# Point mutations in a nanobody directed at a RelE/ParE family toxin

The target was a RelE/ParE family toxin from a type II toxin-antitoxin system, or possibly one domain of it. The binding site comprised a helix and a neighbouring strand with adjoining loops.

Target sequence: MSYKVEYTSKARKDLKKLPLDITQGIILSINSIKIDPYSYVKKIKGTKNHPLYTHRVGEHRVILDIEDDRLLIIST

Starting nanobody sequence: EVQLVESGGGLVQAGGSLRLFCAASGFTVSLSFTAWLRQAPGKRREWVALITNSGNTDYAKSVKDRFTISRDNAKNTVSLQMNSLKPEDTAIYFCAKINIGPSDRILSWGQGTQVTVSS

The two are predicted to dock like this:
Amino acid sequence: MSYKVEYTSKARKDLKKLPLDITQGIILSINSIKIDPYSYVKKIKGTKNHPLYTHRVGEHRVILDIEDDRLLIIST
Amino acid sequence: EVQLVESGGGLVQAGGSLRLFCAASGFTVSLSFTAWLRQAPGKRREWVALITNSGNTDYAKSVKDRFTISRDNAKNTVSLQMNSLKPEDTAIYFCAKINIGPSDRILSWGQGTQVTVSS
Repeated sequence: MSYKVEYTSKARKDLKKLPLDITQGIILSINSIKIDPYSYVKKIKGTKNHPLYTHRVGEHRVILDIEDDRLLIIST
Repeated sequence: EVQLVESGGGLVQAGGSLRLFCAASGFTVSLSFTAWLRQAPGKRREWVALITNSGNTDYAKSVKDRFTISRDNAKNTVSLQMNSLKPEDTAIYFCAKINIGPSDRILSWGQGTQVTVSS
């Protein structure tokens, strides 16, 4: 039921470049949706083999992969 | 218009407890995502706890098992019960609505309430 949130190296680097208030908002948004992520993401069209998703947070677009029990944040 | 007003802050001795309240207007807490954040002197603001529209909760590692976020849908309020308080919990505590989706602001903030934990 609950997804475990993980961040790639790229996602962590992306977050370090942002103002801290924006970073906290993105982290809060991801943690808020992780129990039901499919309700708050859009599938990226044209992705082969393994679909990726976007979650919009203000002016920022979070790219993520969703597995059975993992929500992987790829970039922001 | 979205407004959040925090209350219940004060001075408390280490090991003590305190309950904060957040009165919300302009939105319905049971249909929204709400969080508590805090800012200690000389430090950057950090999230503390969140509660989802479905009532699920999550906490920052530093406060897990000591703090409990809850809501009262009838009063349209969100609360933060803080137990086993430590001097490092001293901060201004802010209630925030998390704006999911397109928005000018990711978070909508209250004015904050001061919590001071003496040793």

None of these binders was made or assayed, and all structures and binding effects were computed. Residues were numbered sequentially along each chain, without an antibody numbering scheme. Each candidate was built from and compared with the current lead, initially the starting nanobody.

## L50Y

Binder L50, in CDR2, lay against L28 and N31 of the target helix. Following L50Y, predicted binding was reduced. The candidate could not be placed reliably, possibly because the aromatic ring was too bulky for this position.

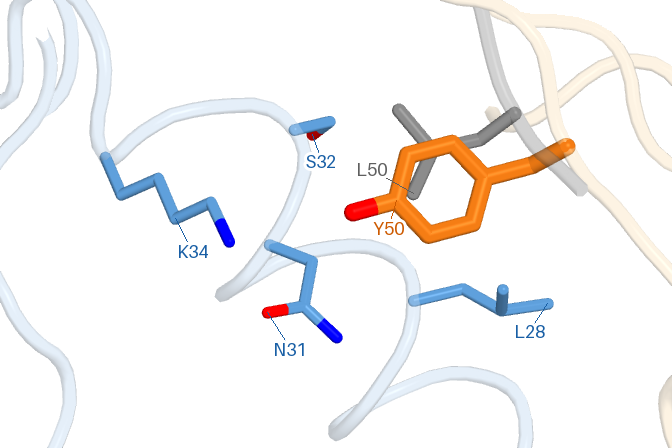
L50Y, with the old side chain in gray, the new one in orange, and target L28, N31, S32 and K34 in blue. In every panel, a dashed line is a polar contact in that particular model; the text counts only contacts that most of the models share.

## F33Y

Binder F33, in CDR1, contacted target S32 and Y40. F33Y was a large loss for predicted binding. No dependable complex emerged; the added hydroxyl may have lacked room or a hydrogen-bonding partner.

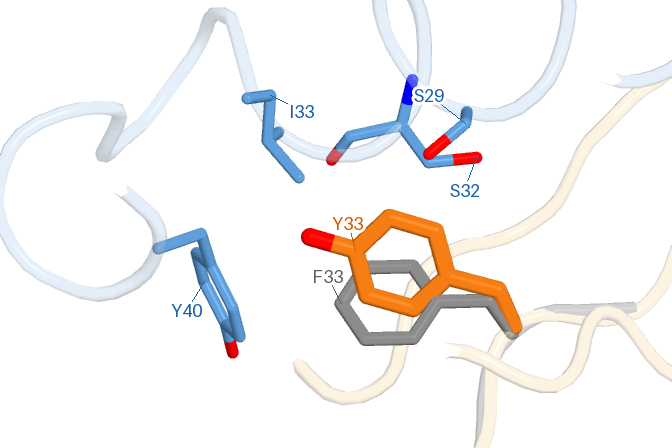
F33Y overlaid on the lead's pose, with target S29, S32, I33 and Y40.

## T52F

Binder T52, in CDR2, rested on target S32. As a variant of the current lead, T52F was predicted to be a much weaker binder. Its binding mode was uncertain, and a phenyl ring probably crowded a space suited to threonine.

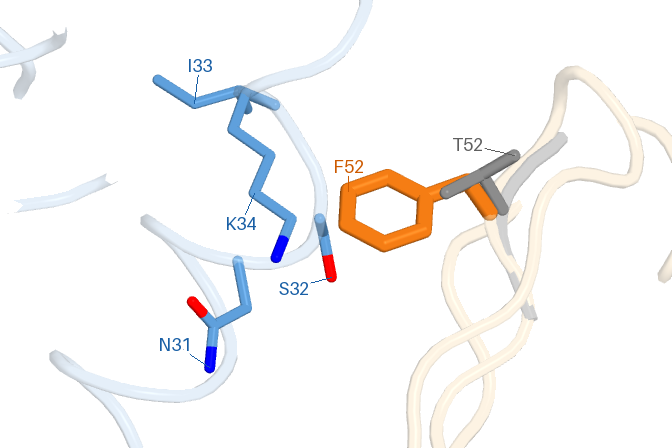
T52F overlaid on the lead's pose, with target N31 through K34.

## D104G

Binder D104, in CDR3, had no persistent contact with the target. D104G was of interest because it improved predicted binding, and it was carried forward. The glycine only grazed target G58 and E59, so contacts did not explain the gain. Removing a negative charge near E59, or freeing the loop backbone, may have helped.

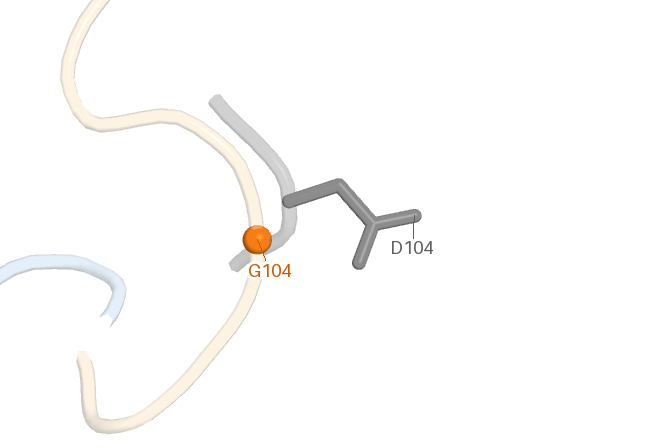
D104G, with no target residue near enough to be drawn.

## G101S

Binder G101, in CDR3, formed backbone-to-backbone hydrogen bonds with target R56 and G58. Following G101S, modelled binding was sharply reduced. No reliable placement was found, suggesting that this close backbone pairing depended on glycine's small size or conformational freedom.

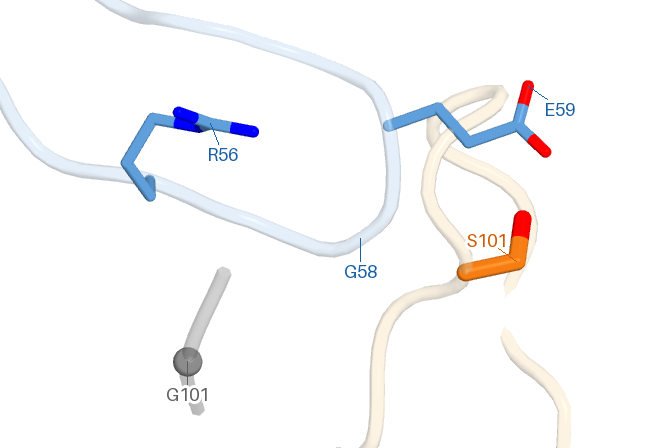
G101S overlaid on the lead's pose, with target R56, G58 and E59.

## I106V

Binder I106, in CDR3, bridged I22 and G25 of the target helix and V57 of the strand. I106V was a gain for predicted binding and was retained. Valine kept these partners and added target H60. Binder R45 also gained a salt bridge to target D21, and binder N99 a backbone hydrogen bond to target G58. The smaller side chain may have let the nanobody settle closer.

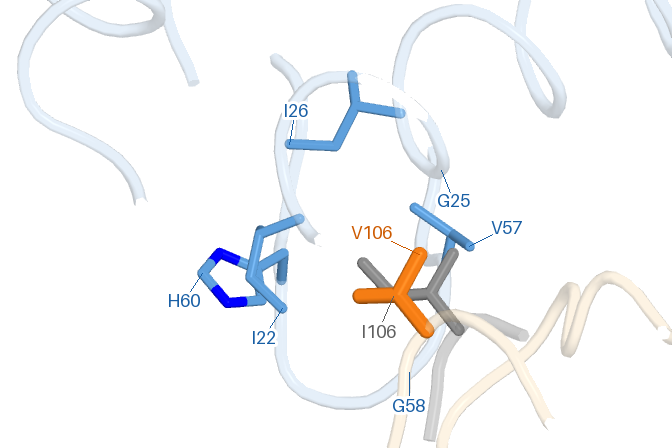
I106V among target I22, G25, I26, V57, G58 and H60.

## S103A

Binder S103, in CDR3, lightly brushed target G58 and E59. Relative to the current lead, S103A was predicted to be about equally effective, and it was not adopted. Alanine made the same marginal contacts, implying that the hydroxyl contributed little.

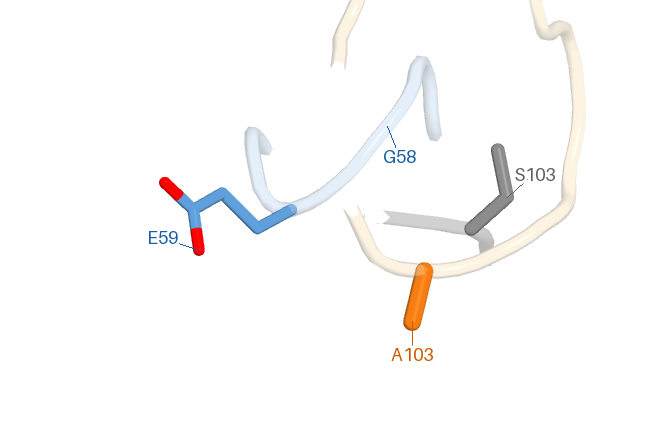
S103A beside target G58 and E59.

## L107A

Binder L107, in CDR3, covered G25 and L28 of the target helix. L107A was notable because it severely impaired predicted binding. The complex was poorly defined, probably because a methyl group could not replace leucine's nonpolar surface.

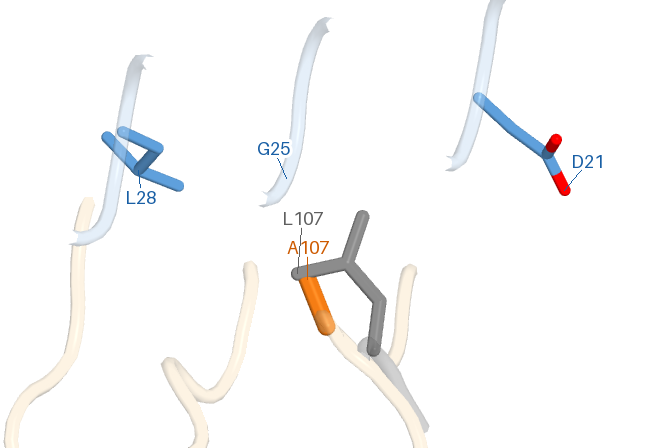
L107A with target D21, G25 and L28.

## L50T

In the current lead, binder L50 touched target L28, N31 and S32. Following L50T, computed binding was greatly reduced. Threonine kept only a faint contact with S32. Binder A35 also lost target L28, binder T52 lost target S32, and binder W47 lost its backbone hydrogen bond to target Q24. The shorter, more polar residue apparently loosened the surrounding interface.

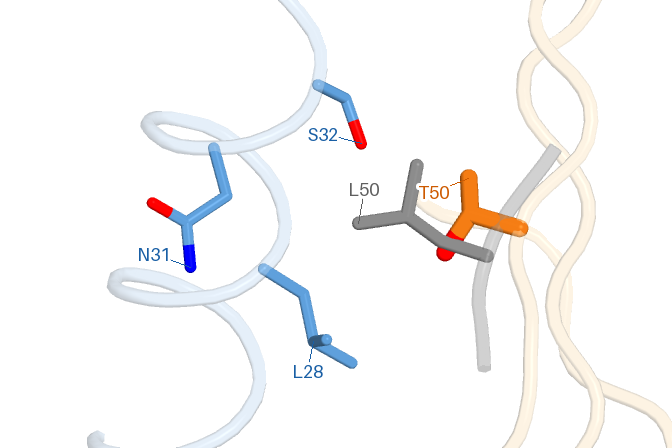
L50T with target L28, N31 and S32.

## L107K

Lysine replaced binder L107, which sat against target G25 and L28. L107K was a major loss for predicted binding. No trustworthy bound arrangement resulted. Together with the alanine candidate, this suggested that the position required nonpolar bulk, which a long but charged side chain supplied poorly.

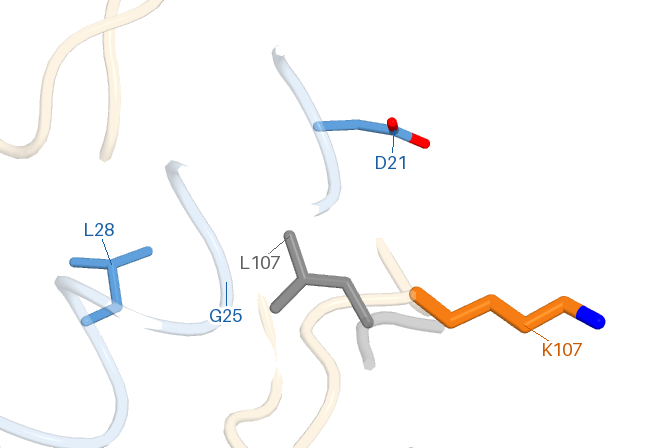
L107K with target D21, G25 and L28.

## A35K

Binder A35, in CDR1, abutted target L28. As a variant of the current lead, A35K was expected to be a far weaker binder. Its placement was unresolved; lysine likely forced both bulk and charge into a tight hydrophobic contact.

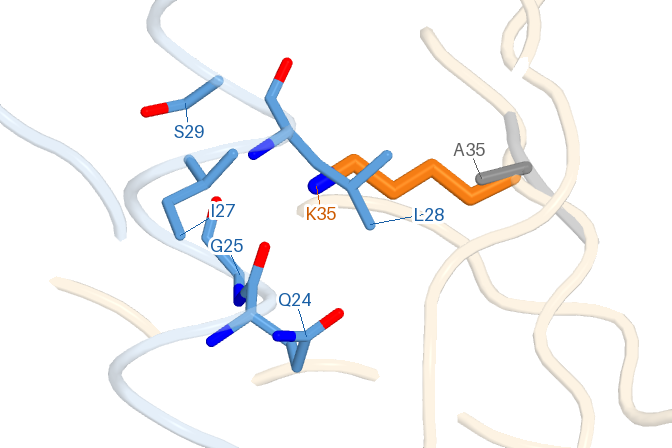
A35K overlaid on the lead's pose, with target Q24, G25, I27, L28 and S29.

## N99S

Binder N99, in CDR3, shared a backbone hydrogen bond with target G58. N99S merited attention because it strongly impaired modelled binding. No dependable complex was obtained. Serine offers the same backbone groups, so that contact alone did not explain the result; the asparagine side chain may have supported the loop's shape.

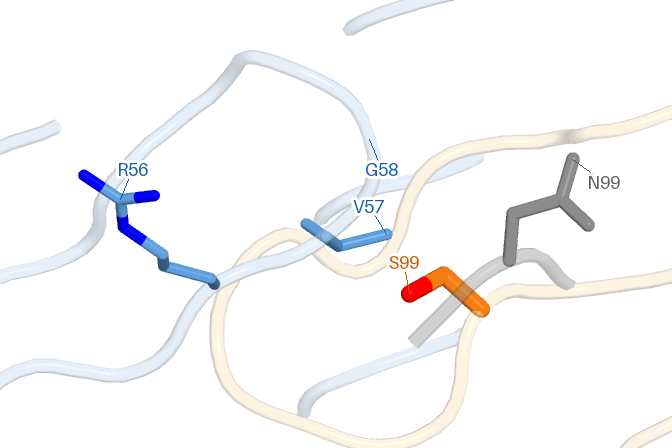
N99S overlaid on the lead's pose, with target R56, V57 and G58.

## D58T

Binder D58, in CDR2, formed a salt bridge with target K34. Following D58T, predicted binding was much reduced. The candidate had no well-defined binding mode, plausibly because neutral threonine could not maintain the charge pair.

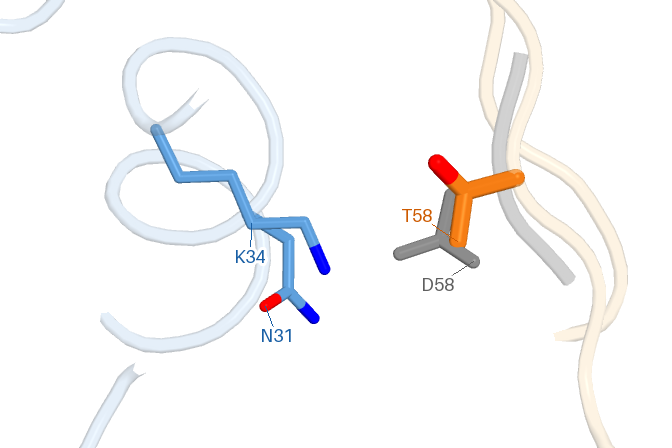
D58T with target N31 and K34.

## D58L

Leucine was next placed at binder D58, the partner of target K34. D58L was a large loss for computed binding. Leucine lay against target N31, while binder L50 and L107 lost contact with target L28 and binder W47 lost its hydrogen bond to target Q24. Both neutral replacements thus pointed to the salt bridge as a likely anchor.

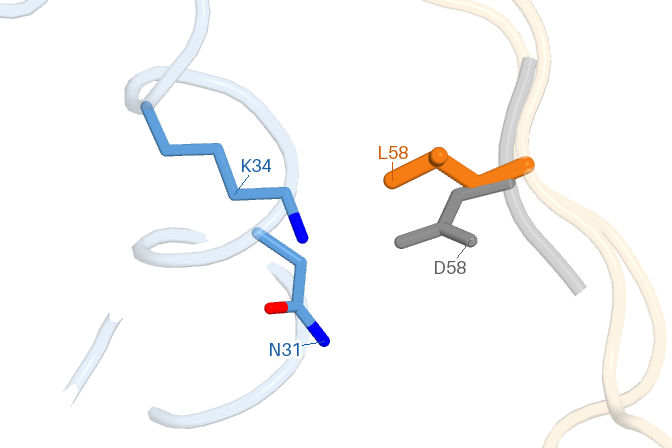
D58L with target N31 and K34.

## L50I

Binder L50, in contact with target L28, N31 and S32, was exchanged for its isomer. Relative to the current lead, L50I was predicted to be a much weaker binder. Isoleucine retained N31 and S32 but lost L28, and the backbone hydrogen bond to target Q24 passed from binder W47 to binder R45. With tyrosine and threonine also disfavored, leucine's particular shape appeared to matter beyond its hydrophobicity.

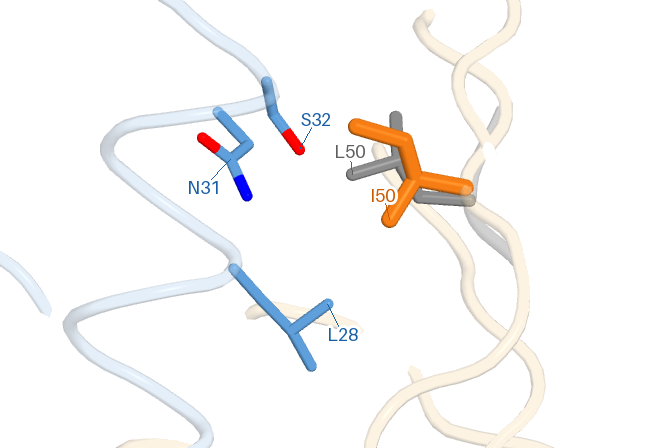
L50I with target L28, N31 and S32.

## P102S

Binder P102, in CDR3, made only glancing contact with target R56 and G58. P102S was notable because it improved predicted binding, and it was kept. Serine formed a backbone-to-backbone hydrogen bond with target G58, replacing the one from binder G101, and binder N56 regained a contact with target I35 seen in the starting design. Unlike proline, serine has a backbone NH and no constraining ring, which may have eased pairing with the target.

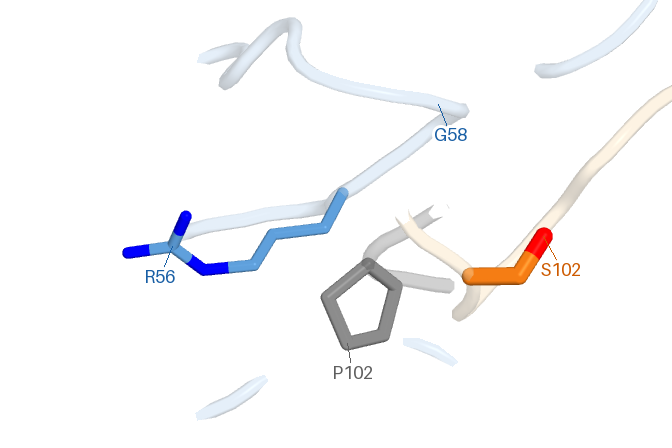
P102S with target R56 and G58.

## The final design

The best design combined D104G, I106V and P102S, all in CDR3. It was predicted to bind far better than the starting nanobody, and its interface was modelled with confidence.

Final nanobody sequence: EVQLVESGGGLVQAGGSLRLFCAASGFTVSLSFTAWLRQAPGKRREWVALITNSGNTDYAKSVKDRFTISRDNAKNTVSLQMNSLKPEDTAIYFCAKINIGSSGRVLSWGQGTQVTVSS

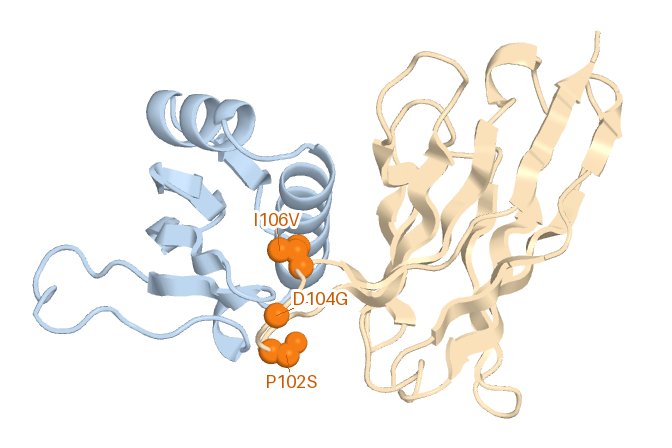
The final complex, with the target in pale blue, the binder in pale orange, and the side chains differing from the start as orange spheres.

## What the predictions favored

Along the target helix, the predictions favored closely fitted nonpolar side chains around L28, supplied by binder A35, L37, W47, L50, I98 and L107. Leucine was preferred at binder positions 50 and 107, and small alanine at 35. Beside this patch, the preferred binder residues were an acidic D58 opposite target K34, a compact T52 on target S32, and F33 against target S32 and Y40.

Along the target strand and loop, the predictions favored backbone pairing. In the final design, binder G101 bonded to target R56, binder N99 and S102 to target G58, and binder G104 to target E59. This stretch of CDR3 fared best with asparagine at 99, glycine at 101 and 104, serine at 102 and the smaller hydrophobic valine at 106, while 103 accepted serine or alanine.

The predictions argued against added bulk at binder positions 33, 52 and 101, lysine in the hydrophobic patch, shortening or reshaping the leucines at 50 and 107, and removing the charge at 58.